# Mutating a minibinder against the HrcA C-terminal domain-containing protein

The target is the bacterial heat-inducible transcription repressor HrcA C-terminal domain-containing protein.

Target sequence: MNDKEQKTLKEIIELYIKTARPVGSKILSENRKFAVSSATIRNIMLELERTSYITQPHTSAGRIPTIDGYRFYLDNLLSIKPPSAQEQQELKKAYKKDLRELAKLLAVKTNLVTIVGFGPHDLYFTGLFNLFSQPEFEDYKMVLSISQVVDSLEKAIADIYQSVTGPAVLLGDQNPFSEFCSVVVTLLSNRKGELLAVLGPVRMDYNRVLGLLEGVDKIT

Starting binder: MKELSDKELDEFFEEAIKDADKAKEYLMQVSLIAEKGDVKKARKYILKFLKAYAKYLKKKNSQ

Backbone model:
């Protein structure tokens, strides 16, 4: 993948994360991070589609990222956003008080679900209500998938404890929760057997979530 | 946030399974039950609600 294709894929993904709307070539050409014509962007998008990094979700729609597109983005195109000094102080205060308070704070900052594990069978989760503001929750299959996650939460976390040795993004079918979701997970380095995870749709703001979790790792 | 009684939650349930904003409020109310330590009760309410909401969405999108 050449430089122009990488920049275009990054812009498609980051715009889709922000808007939840399929991305067309016209809106990319107006977003002038690189001096290329609308025709050139259209040709790049055709190549990204041919190589399965983006797809058309239905006829006459723009393009959305595929799982392969998100994987490439996570491996090559991240611009992780560290928390501000004020946010870092808030994270530190919550962490020192109670891991449940940390989970609640992260749910507010991410607008997603957070999970803290104290061991494979001792869990706290919060922020499920945040998902109802997400456009993915207009699809009953997504809602049903989340209900199954809640029903089997202990098993999914136990599987993560067995397979994860450090910070990871479990994209789509790579996670034990739901193929419609991603999980960003880290092991808390100062306490053996404790885990922090953020769960949400695959359209997650990975730069923000990873930045917050790196902020937590710095405390520990 | 003002906690609803079990009766008030049951009454709110019927409205909340039909409206995304009310669904969010319902689950925020249920989260207060979990914060008080009754995690099993909160989980029951969550599962019941999500299944009903999914059923509503399936019916709404089926024509």

All structures and binding outcomes here are computed predictions, untested by experiment.

## M28E

Met28, on binder helix 2, rests against target Phe129. Does M28E strengthen the binder's predicted hold on the target?

Result: Yes, it strengthens predicted binding, and this candidate becomes the baseline. Glu28 still touches Phe129, so the contacts alone don't explain the gain. The position may be partly exposed, suiting a charged tip.

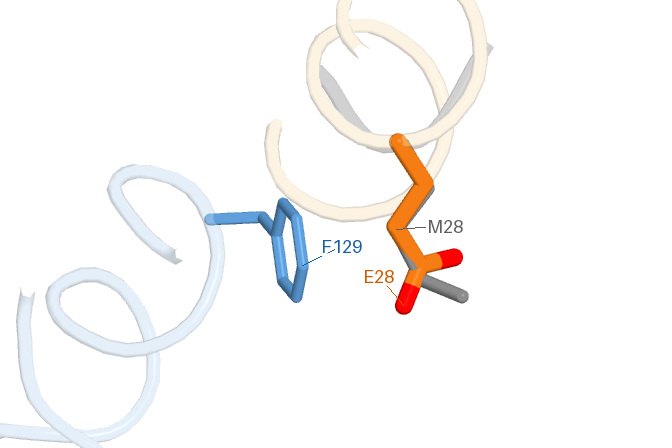
M28E beside target Phe129, with the old side chain gray, the new one orange and the target blue. The close-ups each come from a single predicted structure, whose polar contacts are dashed; the text follows the consensus of the predictions, so the two can differ.

## E35F/Y53W

Binder Glu35 forms a salt bridge with target Lys104, while Tyr53, on binder helix 3, meets target Phe132 and Val143. Does E35F/Y53W cost any predicted binding?

Result: No cost; predicted binding holds, and the baseline stays. Phe35 trades the salt bridge for contact with target Arg100, Glu101, Lys104 and Tyr124, plus a backbone hydrogen bond to Arg100. Trp53 keeps the same partners. Gains and losses may cancel.

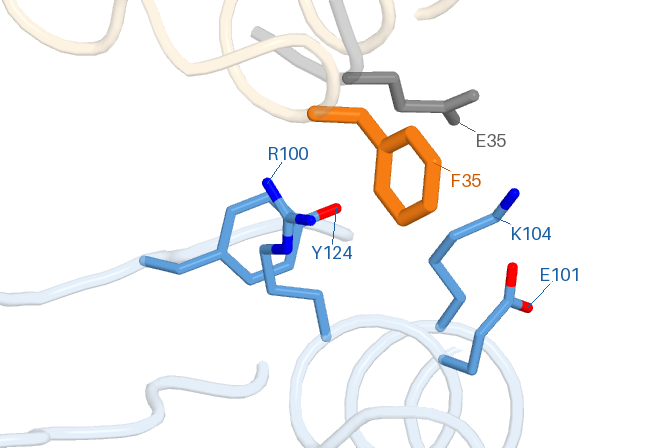
E35F with target Arg100, Glu101, Lys104 and Tyr124.

## R43Q/N61Q

On binder helix 3, Arg43 touches target Val150 and pairs with Glu154, while Asn61 grazes target Glu138. If the baseline acquires R43Q/N61Q, which way does predicted binding move?

Result: Upward, most likely, and both mutations join the baseline. Gln43 lies against target Phe125 and Val150, hydrogen bonding to the Val150 backbone, while the longer Gln61 bonds to the Glu138 backbone. Binder Lys40 takes over the Glu154 salt bridge, and binder Val39 meets target Tyr124 and Phe125. The hydrogen bonds plausibly help, but neither mutation can be credited alone.

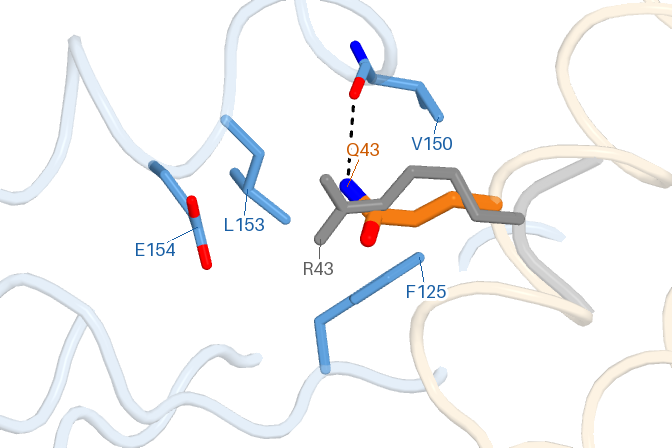
R43Q with target Phe125, Val150, Leu153 and Glu154.

## L50Y

Binder Leu50 sits among target Phe132, Val143, Ile146 and Ser147. Does L50Y tighten the modelled grip?

Result: No, predicted binding gets far weaker. Tyr50 adds contact with target Phe137 and a hydrogen bond to the Leu128 backbone, but binder Val39 leaves target Tyr124. A large, polar-tipped ring probably fits this greasy pocket poorly.

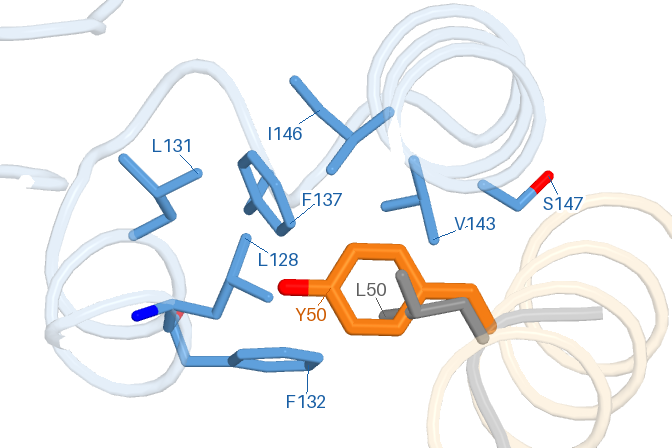
L50Y amid target Leu128, Phe132, Phe137, Val143, Ile146 and Ser147.

## S31W

Ser31, on binder helix 2, lies against target Phe129. Does S31W carry a cost in predicted binding?

Result: Yes, a large one. Trp31 spreads across target Tyr124, Phe125, Thr126 and Phe129 and hydrogen bonds to Thr126, while binder Val39 loses Tyr124. Despite the added contacts, the bulky ring may crowd a spot suited to a small residue.

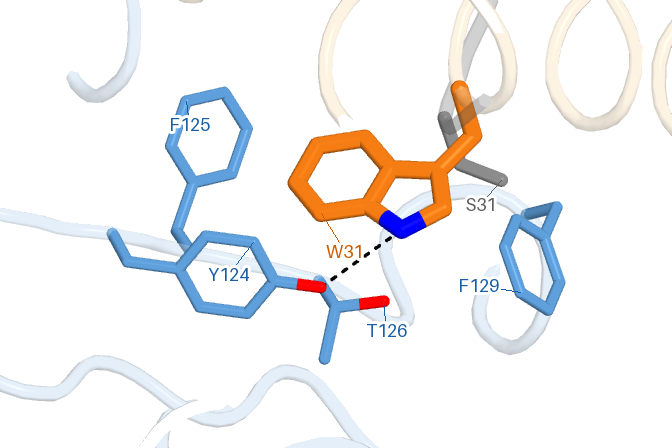
S31W with target Tyr124, Phe125, Thr126 and Phe129.

## V39R

Binder Val39 nestles against target Tyr124 and Phe125. Where would V39R send predicted binding?

Result: Probably nowhere; it stays flat, and the baseline is kept. Arg39 only brushes target Leu123. Binder Glu35 and Gln43 lose some packing, while binder Leu47 regains target Val150. Valine's contact with the aromatic rings appears dispensable.

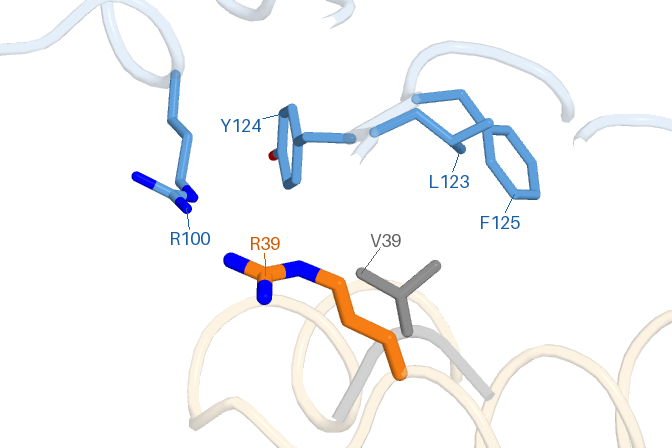
V39R near target Arg100, Leu123, Tyr124 and Phe125.

## A20V

Ala20, on binder helix 2, only just reaches target Phe132. Does A20V improve the predicted hold?

Result: No, predicted binding gets weaker. Val20 presses on Phe132 and binder Gln43 gains a hydrogen bond to target Glu154, so the contacts don't account for the decline. Branched valine may suit this helix less than alanine does.

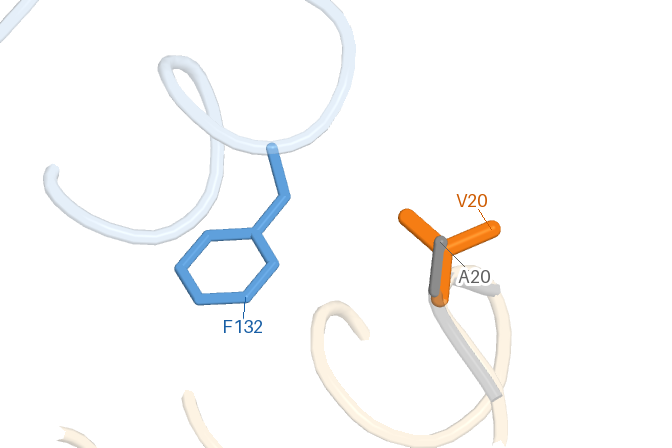
A20V beside target Phe132.

## E28R/E35K

Binder Glu28 touches target Phe129, and binder Glu35 meets target Tyr124 and pairs with Lys104. Is any predicted binding sacrificed with E28R/E35K?

Result: Yes, much of it is lost. Arg28 stays on Phe129, but Lys35 loses Tyr124 and the salt bridge, leaving it beside the like-charged Lys104. Repulsion is a plausible cause, though either charge reversal could be responsible.

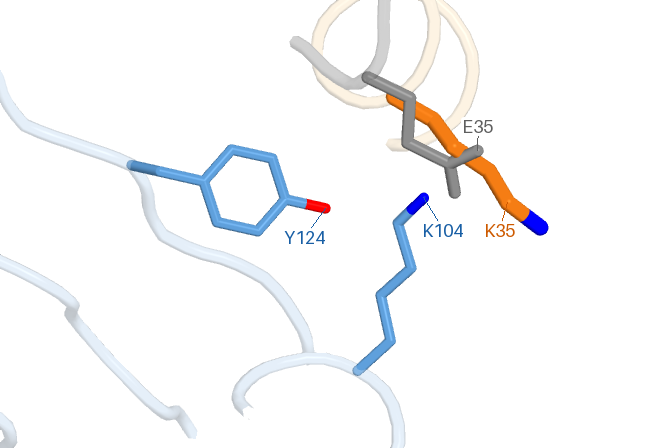
E35K with target Lys104 and Tyr124.

## L27F

Leu27, on binder helix 2, fits against target Leu128, Phe129 and Phe132. With L27F in the baseline, which direction would predicted binding take?

Result: Steeply downward, most likely. Phe27 keeps those partners, but binder Ala23 loses target Phe132, and binder Glu28 and Ser31 lose Phe129. The larger ring seems to prop the helix away from the target.

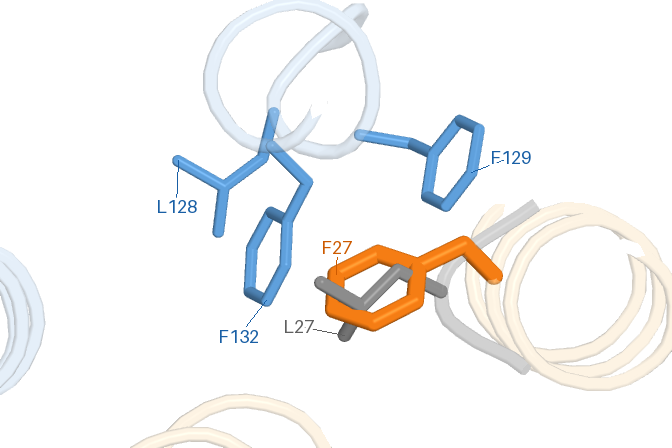
L27F against target Leu128, Phe129 and Phe132.

## E28V

Binder Glu28 leans on target Phe129. Does E28V strengthen the computed interaction?

Result: No, predicted binding weakens. Val28 still touches Phe129. Since glutamate also outperforms methionine here, its negative charge may matter more than hydrophobic contact with the ring.

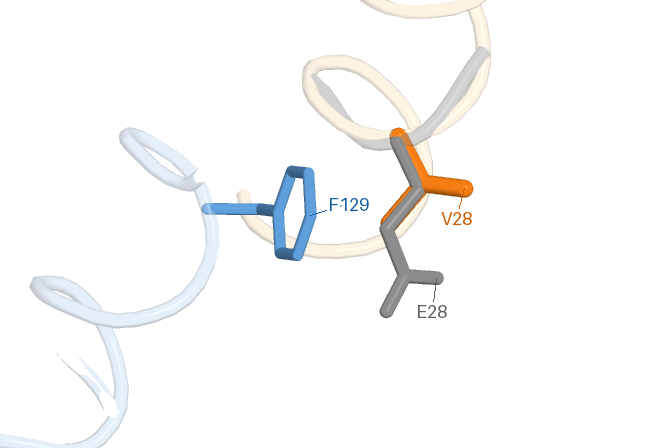
E28V beside target Phe129.

## A20F/E28L

Binder Ala20 skims target Phe132, and binder Glu28 contacts target Phe129. Does A20F/E28L cost anything in modelled binding?

Result: Yes, predicted binding falls sharply. Phe20 meets Phe132 and Leu28 keeps Phe129, but binder Lys24 shifts from Phe129 to Phe132 and binder Val39 leaves target Tyr124. Blame can't be divided, although the loss echoes the valine candidates at both positions.

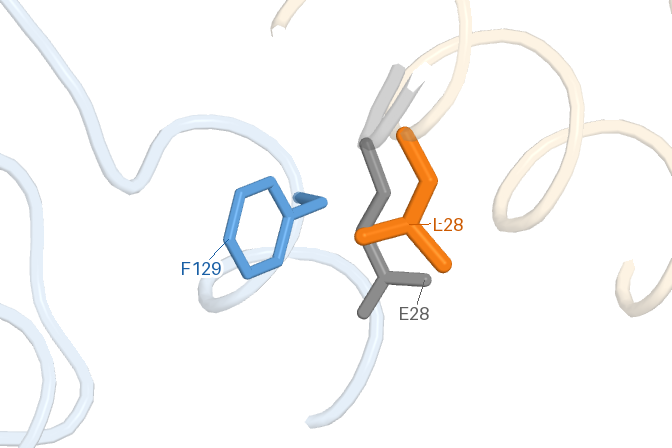
E28L beside target Phe129.

## L57N/K58I

Leu57 and Lys58, near the end of binder helix 3, both rest on Tyr140 in a target loop. Which way would L57N/K58I move predicted binding?

Result: Far downward, most likely. The complex is too uncertain to assign new contacts. Losing the long side chains around Tyr140 may unseat this end of the helix, but neither mutation is tested alone.

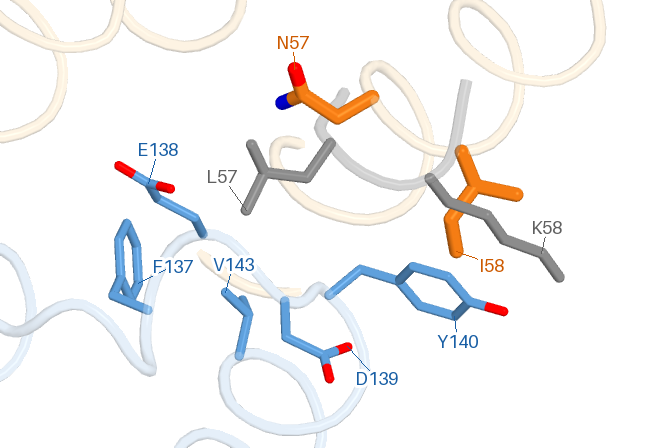
L57N/K58I near target Phe137, Glu138, Asp139, Tyr140 and Val143.

## I46T

Ile46, on binder helix 3, touches target Phe125, Leu128 and Val150. Does I46T firm up the predicted hold?

Result: Yes, it strengthens predicted binding and enters the baseline. Thr46 keeps only Val150, but binder Gln43 gains a hydrogen bond to target Glu154 and binder Leu50 reaches target Phe137. The smaller side chain may let the helix settle more snugly.

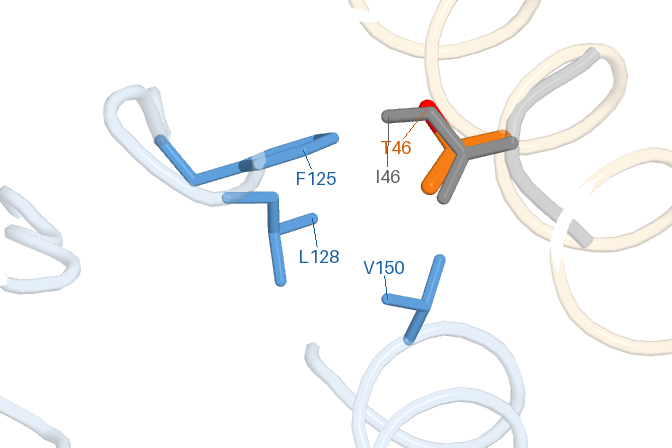
I46T with target Phe125, Leu128 and Val150.

## L27P

Binder Leu27 contacts target Leu128, Phe129 and Phe132. Does L27P come at a price in predicted binding?

Result: Yes, a heavy one. Pro27 retains only Phe129, and binder Ala23, Lys24 and Glu28 lose contacts, although binder Thr46 and Phe49 gain some. Proline probably distorts the helix while underfilling a site that phenylalanine seems to overfill.

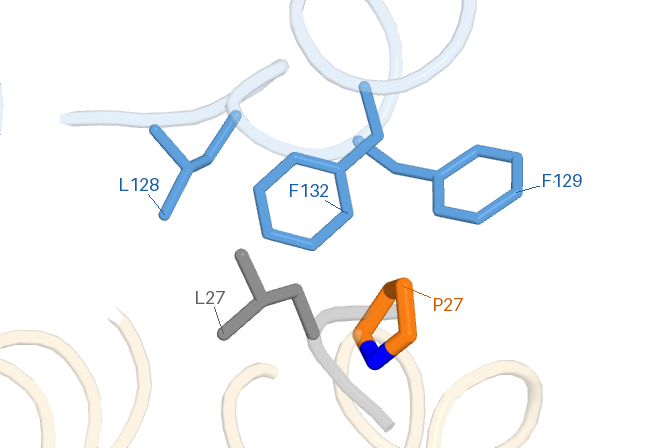
L27P with target Leu128, Phe129 and Phe132.

## K51R

Lys51, on binder helix 3, makes glancing contact with target Ser147. If the baseline takes on K51R, where does predicted binding go?

Result: Probably nowhere; it stays about level, and the baseline stands. Arg51 forms a salt bridge with target Asp151, but a pair at the edge may gain little in competition with water.

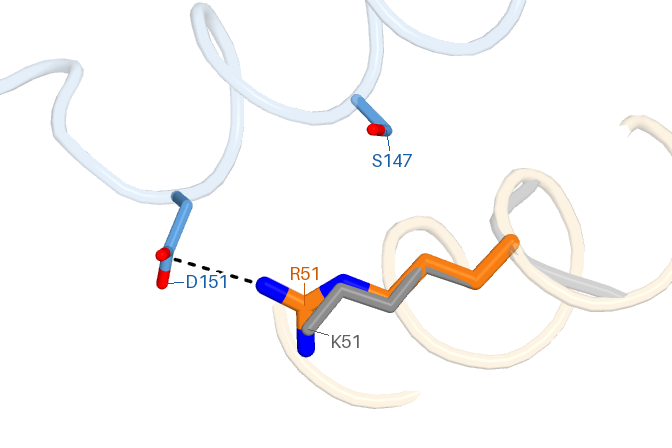
K51R with target Ser147 and Asp151.

## What does this target want from a binder?

The best design carries M28E/R43Q/I46T/N61Q. Its modelled interface is confident, and its predicted binding is far better than the starting binder's.

Final binder: MKELSDKELDEFFEEAIKDADKAKEYLEQVSLIAEKGDVKKAQKYTLKFLKAYAKYLKKKQSQ

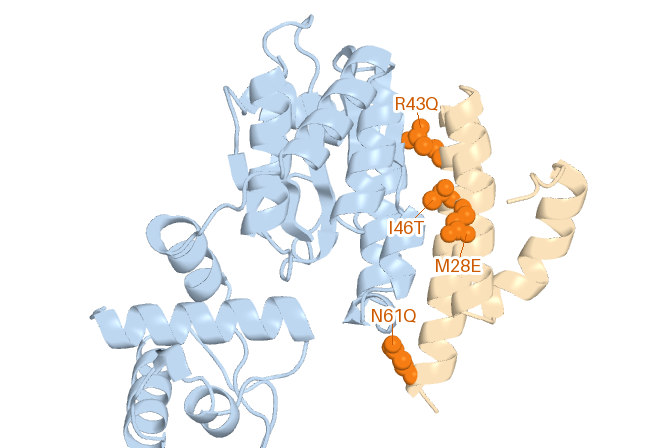
The final complex, with the target pale blue, the binder pale orange and the mutated side chains as orange spheres.

The predictions favor a closely fitted hydrophobic core. Binder Leu27 covers target Leu128, Phe129 and Phe132, while binder Leu50 fills the pocket lined by Phe132, Phe137, Val143 and Ile146. Binder Tyr53 and Ala54 extend this surface over target Val143, and Leu57 and Lys58 are best kept against target Tyr140.

Around that core, they favor modest side chains on the binder: Ala20, Ser31 and Thr46. They also favor Glu28 beside target Phe129, and Gln43 and Gln61, tested only together, which hydrogen bond to the target backbone. Binder Glu35 complements target Lys104, although that bridge appears replaceable, and binder positions 39 and 51 tolerate arginine.

The predictions argue against large rings at binder positions 27, 31 and 50, proline at 27, hydrophobic replacements at 20 and 28, and making 28 and 35 both positive. Fit appears to matter more than added contact.